Side-chain replacements in a minibinder against an HNH nuclease domain

The surface covered by the binder ran from a helix ending in two histidines and a phenylalanine, across a neighbouring strand, to another short helix, with charged side chains scattered along it. It belonged to an HNH nuclease domain-containing protein from a marine sediment metagenome, and the sequence used may be just one domain of that protein.

Target sequence: MAIVTMSTRERFFSHVEKTDRCWLWTAYKDKDGYGVFHFVRRRQGIRKRLRAHRWSYEHHFGPIPKGYLIDHICRTSACVRPTHLRVVTPRENTILNSHSWQAHNAAKTHCKRGHPLTGANVRIHHRKDRPGCIERHCRKCGAARVRALRAARG

The starting design was a helical minibinder of 94 residues that faced the target with helices 1, 2 and 6.

Starting sequence: SLEERDFARQLTPRSLRRMIRNMARLEKPELERRIAELRRVNPEAARLVLEAVASDSRERPIRELVRLLARMSPRDRYRVGRSIAEIAEAGMSQ

Co-folded model of the target and the binder:
Amino acid sequence: MAIVTMSTRERFFSHVEKTDRCWLWTAYKDKDGYGVFHFVRRRQGIRKRLRAHRWSYEHHFGPIPKGYLIDHICRTSACVRPTHLRVVTPRENTILNSHSWQAHNAAKTHCKRGHPLTGANVRIHHRKDRPGCIERHCRKCGAARVRALRAARG
Amino acid sequence: SLEERDFARQLTPRSLRRMIRNMARLEKPELERRIAELRRVNPEAARLVLEAVASDSRERPIRELVRLLARMSPRDRYRVGRSIAEIAEAGMSQ
Repeated sequence: MAIVTMSTRERFFSHVEKTDRCWLWTAYKDKDGYGVFHFVRRRQGIRKRLRAHRWSYEHHFGPIPKGYLIDHICRTSACVRPTHLRVVTPRENTILNSHSWQAHNAAKTHCKRGHPLTGANVRIHHRKDRPGCIERHCRKCGAARVRALRAARG
Repeated sequence: SLEERDFARQLTPRSLRRMIRNMARLEKPELERRIAELRRVNPEAARLVLEAVASDSRERPIRELVRLLARMSPRDRYRVGRSIAEIAEAGMSQ
């Protein structure tokens, strides 16, 4: 019986759900919502961990320049799709983050799974702990979650 | 937008070489279909990408591709560069 070993690339993509827009990490995520990928570095045999989007970036674009950070254009921290990533300096990252939070949420046109955040599909949620803050939720994804919960209860 | 211009910063000879290597992982019919889409956006970029994929040495077509991208407006450079990157990411996930 031959033992078949998945390559690091194959193992990486086994943890990725490719949607119409984002490629979502489905394994362990840190407290900030970034995927964490554990792998073995070839020839060294040493186990490594890296934020999944950084691994994806490096294997698509090449090494991340020293002193640079990776920013998500899509604003989805679990996304690992290379064309949704860009290199930024720490200063650029600070500037982008300081302007971004409410404007990004308001500017979204689609949910993480690609459903339009327009018209009847948008549910408005007002945060009790943050007066004046509005979240937009995808009704289609919410309905699927509710149906799954009800089916599980029987 | 500013994010779009920052993306184009990543279109270096080294990154283009890696992207070409990744798109070579695609089966030939899928690669040809995706290149045909790029050809409609910019025929010269499509020709250089195909030459780079087919070539033992990729340096000349990659240098020419970098020069071509540099001559474009920032918006066109983003559009063409993103199209190239999307073909490469399809190959990476193969």

Each new design was made from the running best, initially this sequence, and compared with it. All structures and binding effects described here, however plausible, were computed rather than measured.

The first design carried N22D+E89Q, and computed binding went down sharply. Binder N22, in helix 2, had hydrogen-bonded to the backbone of target H59. Binder E89, in helix 6, had lain against target W23, R81, P82 and T83, forming a salt bridge with R81 and hydrogen bonds with T83. The variant could not be placed reliably on the target, so its contacts were unknown, and either replacement could have been responsible.

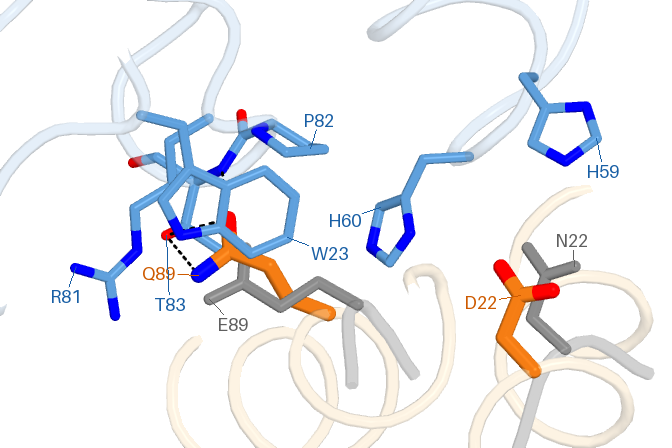
Binder N22D+E89Q is shown with target W23, H59, H60, R81, P82 and T83, with old side chains in gray, new ones in orange and target residues in blue. In every panel, a dashed line is a polar contact in that particular model; some don't hold up in repeat predictions, and the text doesn't count them.

With L2I+R14K, computed binding stayed about level, and neither replacement was kept. In helix 1, binder L2 had only grazed target R86, whereas the isoleucine rested on target L96. In helix 2, lysine gave up most of the contact that binder R14 had made with target P63. Either these contacts mattered little, or a small gain offset a small loss.

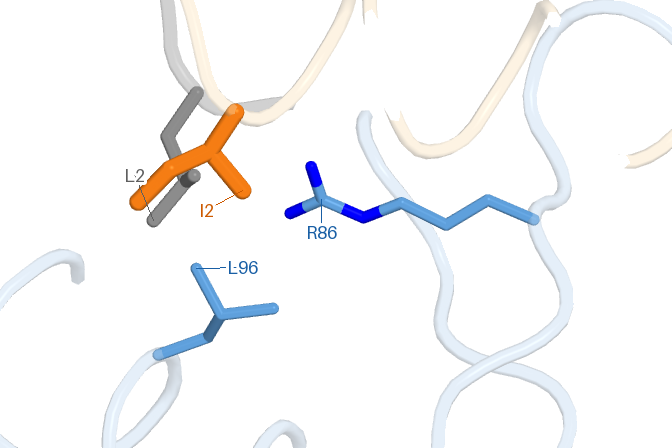
Binder L2I is shown beside target R86 and L96.

L2F+R18K was also predicted to make little difference and was set aside. The phenylalanine reached target L96, as isoleucine had. Binder R18 had stretched along target H59 through G62 and hydrogen-bonded to the backbone of target E58. Lysine lost that bond and the contact with target F61 but kept the rest, while binder A85 picked up F61. Another long, positive side chain apparently served well enough here.

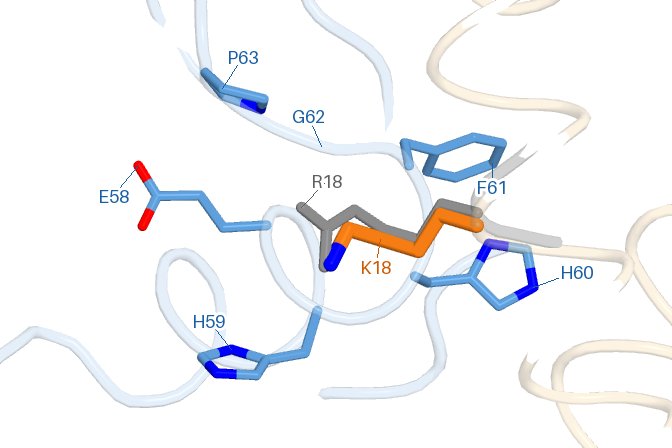
Binder R18K is shown along the target segment from E58 to P63.

E89L, made alone, was predicted to impair binding severely. The leucine sat against target W23, H60, P82 and T83, but could form neither the glutamate's salt bridge with target R81 nor its hydrogen bonds with T83. Binder E86 took up polar contacts with both residues, evidently without making good the loss. Filling the site therefore seemed insufficient, and the carboxylate at position 89 was probably what mattered.

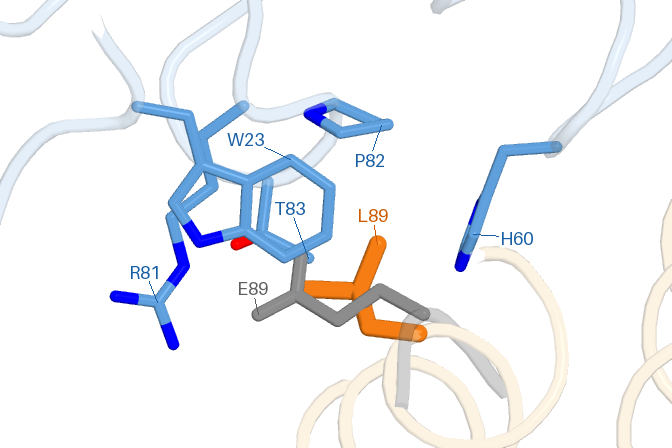
Binder E89L is shown among target W23, H60, R81, P82 and T83.

The next design put D6E+R9E into helix 1, and computed binding went down. Binder E6 behaved much like the aspartate, pairing with target R86 while staying near the like charge of target E92. Binder R9 had formed a salt bridge with that same E92 and leaned on target V87, but glutamate in its place found no lasting partner. Binder Q10 also lost its hold on V87. The charge reversal was the likelier cause, although it was not tested alone.

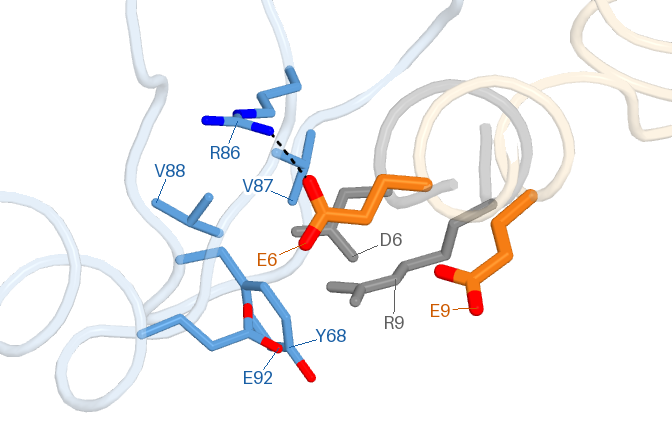
Binder D6E+R9E is shown with target Y68, R86, V87, V88 and E92.

E86G+M92R, both in helix 6, sent computed binding far down. Binder E86 had hardly reached target T83, but binder M92 had nestled among target F13, H59, H60 and P82. No dependable model of the new complex emerged. A charge may have been unwelcome among those rings, and glycine may have weakened the helix, but the two effects could not be separated.

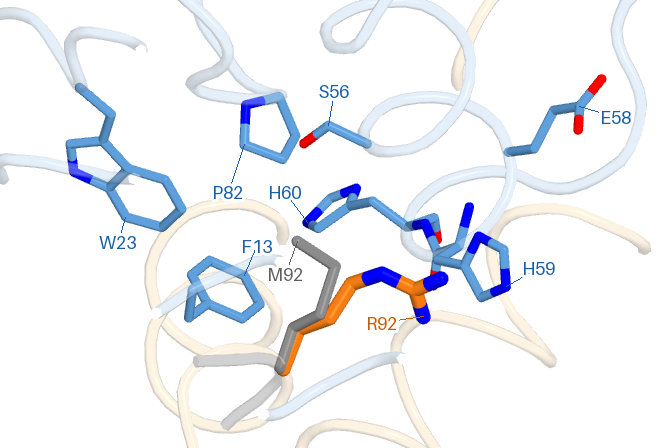
Binder M92R, laid onto the earlier design's pose, is shown with target residues including F13, H59, H60 and P82.

M92Q by itself was predicted to impair binding greatly. Again the binder's position became uncertain, and this time the methionine was the only thing removed. Glutamine has a similar length but ends in a polar amide, which suggested that the hollow formed by target F13, H59, H60 and P82 needed a hydrophobic occupant.

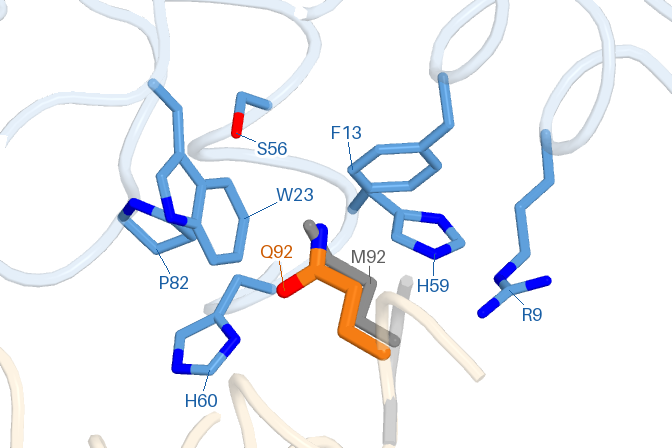
Binder M92Q is shown with target R9, F13, W23, S56, H59, H60 and P82.

When E89W+S93M was tried, computed binding dropped steeply. Tryptophan removed the carboxylate that had engaged target R81 and T83, and methionine replaced a serine that had touched target F13 and hydrogen-bonded to target K18. There was no trustworthy arrangement in which to read new contacts. Given E89L, losing the glutamate could have been enough, though the added bulk may have contributed.

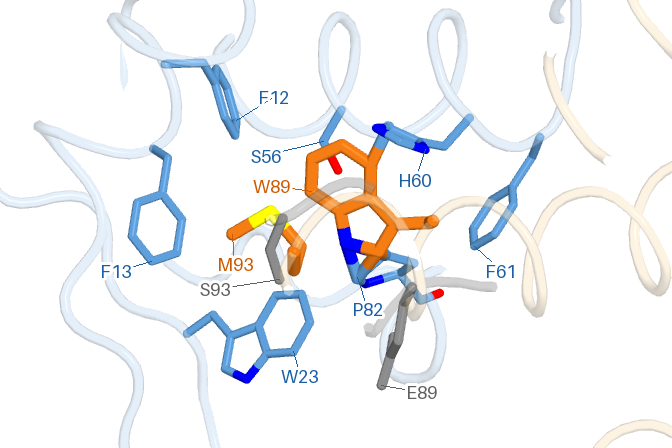
Binder E89W+S93M is shown with target residues including F13, W23, H60 and P82.

With R25L+R82M, computed binding went up, and this design became the running best. Binder R25, in helix 2, had lain against target R9, bringing two positive charges together. Leucine kept the contact without the charge. In helix 6, binder R82 had hydrogen-bonded to the backbone of target T83, and methionine simply rested against that residue. Relief of the repulsion was a reasonable explanation, but neither replacement was made alone. Both were carried forward.

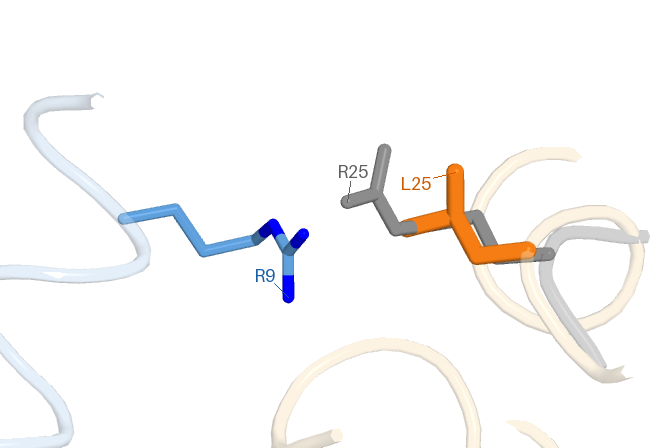
Binder R25L is shown next to target R9.

M82K+E86Y left computed binding essentially unchanged, so the running best stood. Lysine restored the hydrogen bond from binder position 82 to the backbone of target T83, and tyrosine settled against T83, which binder E86 had only brushed. Position 82 thus appeared to accept either a polar or a nonpolar contact, hinting that R25L had mattered more in the previous design.

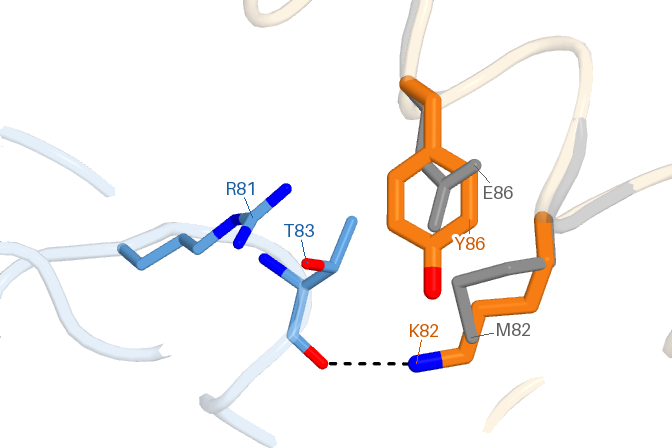
Binder M82K+E86Y is shown with target R81 and T83, with the old binder laid onto the new pose.

E3Y had no appreciable effect on predicted binding and was not retained. Binder E3, in helix 1, had been at the limit of reach of target I73 and R86, and tyrosine made fuller contact with both. Meanwhile binder D6 stopped lying against R86, and binder Q10 lost its hydrogen bond to target Y57. The ring may have gained about as much as its neighbours gave up.

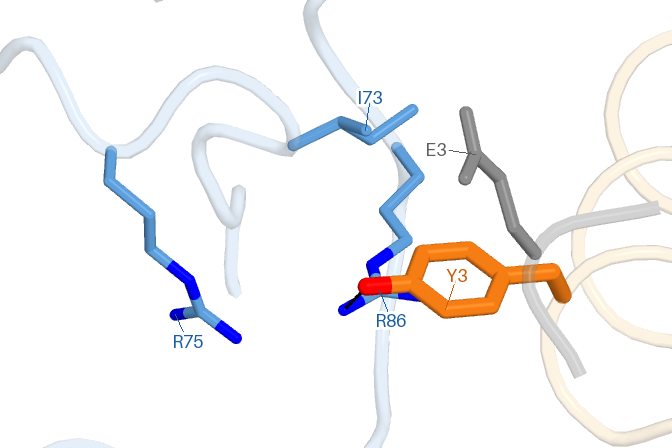
Binder E3Y is shown near target I73, R75 and R86.

Q10E+G91Q was predicted to impair binding. Binder E10 kept the glutamine's hydrogen bonds to target Y57 and the backbone of target V87, stayed against target F61, and also touched target R86. Binder D6, however, lost its salt bridge with R86. In helix 6, the backbone of binder Q91 hydrogen-bonded to target R9, which the glycine had scarcely met. Placing a charge against the aromatic rings may have been costly, but the contacts did not clearly explain the result.

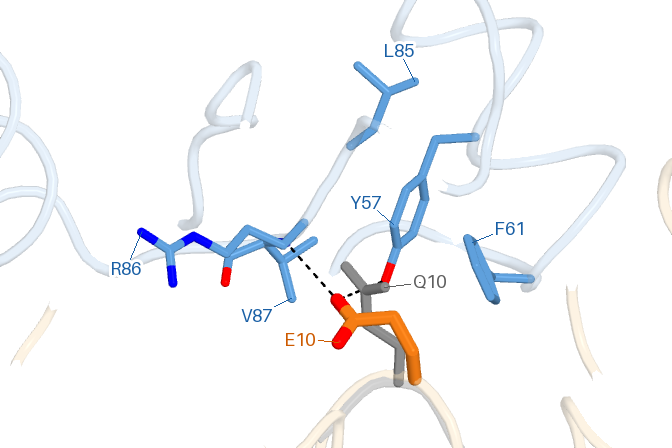
Binder Q10E is shown with target Y57, F61, L85, R86 and V87.

For E89N+M92N, computed binding went down by a wide margin. The short, neutral amides replaced both the glutamate that paired with target R81 and the methionine beside target F13, and the complex could no longer be modelled with confidence. This agreed with the earlier single replacements at both positions.

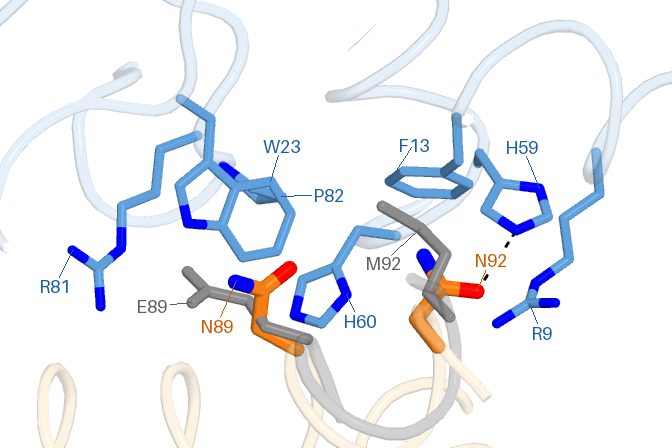
Binder E89N+M92N is shown with target R9, F13, W23, H59, H60, R81 and P82.

D6I, made alone, was predicted to improve binding, and it joined R25L+R82M in the running best. The aspartate had formed a salt bridge with target R86 at the price of sitting near target E92. Isoleucine gave up the bridge and fitted against target R86, V88, E92 and L96. Binder E3 now paired with R86, and binder L2 reached L96. The gain probably came from covering more nonpolar surface and removing a repulsion, while a neighbour took over the salt bridge.

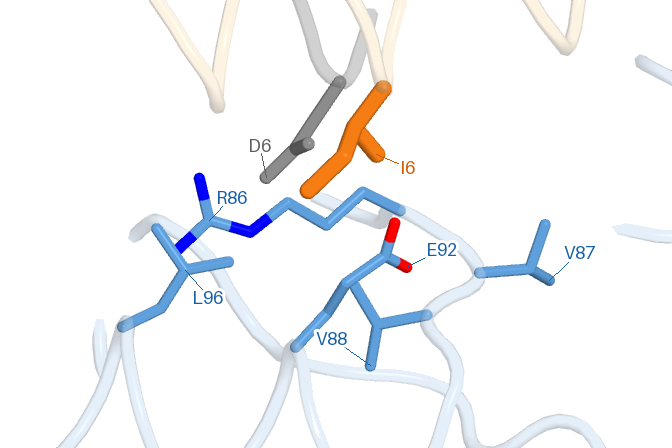
Binder D6I is shown with target R86, V87, V88, E92 and L96.

After L25F, computed binding remained much the same, and the leucine was kept. In the running best, binder L25 made only glancing contact with target R9, whereas phenylalanine lay against it. That the closer contact brought no benefit fitted the idea that avoiding a positive charge mattered more here than size.

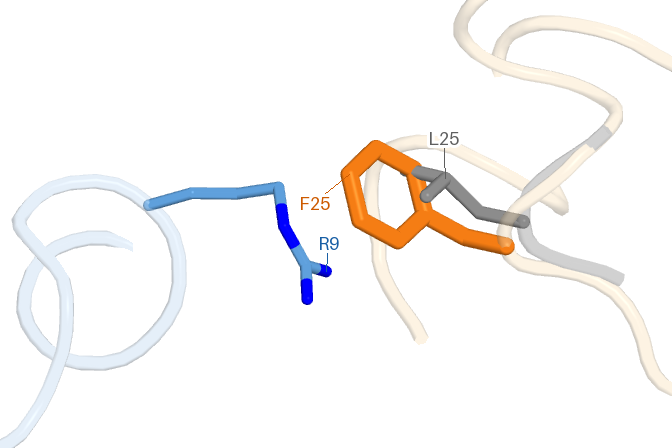
Binder L25F is shown beside target R9.

R9L+E89T was predicted to impair binding heavily. Binder R9 had paired with target E92 and hydrogen-bonded to the backbone of target V87, and leucine made no persistent contact in its place. Binder T89 still touched target W23 and P82 and hydrogen-bonded to target H60, but lost the links to target R81 and T83. As with E89L, binder E86 stepped in without rescuing the design. The share due to R9L could not be determined.

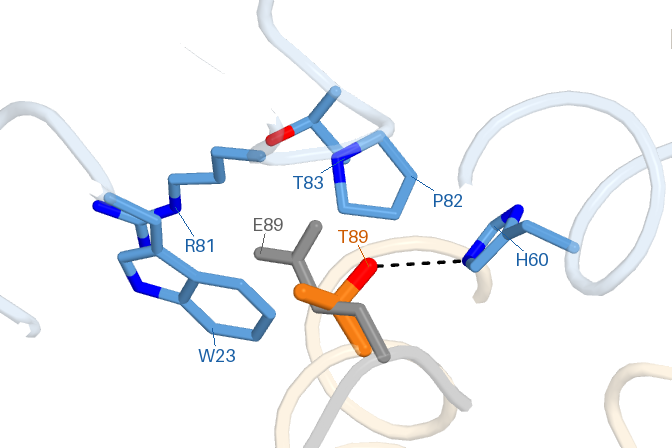
Binder E89T is shown among target W23, H60, R81, P82 and T83.

The best design overall carried D6I+R25L+R82M. Its computed binding was far above that of the starting design, and its interface was modelled with confidence.

Final sequence: SLEERIFARQLTPRSLRRMIRNMALLEKPELERRIAELRRVNPEAARLVLEAVASDSRERPIRELVRLLARMSPRDRYRVGMSIAEIAEAGMSQ

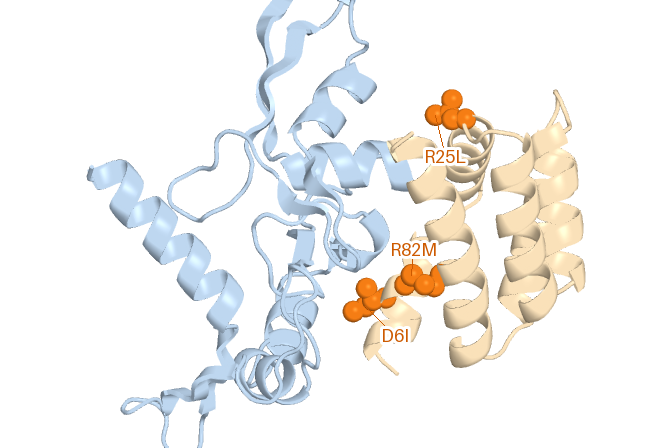
The whole final complex is shown with the target in pale blue, the binder in pale orange and the side chains changed by D6I+R25L+R82M as orange spheres.

The predictions favored a binder anchored by two residues of helix 6: a glutamate at 89, engaging target R81 and T83 beside W23, and a methionine at 92, among target F13, H59, H60 and P82. Every design that changed either lost much of its computed binding, including those with only leucine at 89 or only glutamine at 92. Alongside them, binder S15, R18, M19 and N22 covered target H59 through G62, with lysine apparently acceptable at 18.

In helix 1, the predictions favored hydrophobic isoleucine at 6, facing target V88 and L96. They also supported keeping arginine at 9 for target E92 and glutamine at 10 for target Y57 and V87, though that evidence came from paired replacements. An uncharged, hydrophobic residue suited binder position 25, while positions 2, 3, 14 and 82 tolerated the alternatives tried. Beyond disturbing the two anchors, the main thing to avoid appeared to be like charges facing each other: an acidic side chain near target E92, or a basic one against target R9.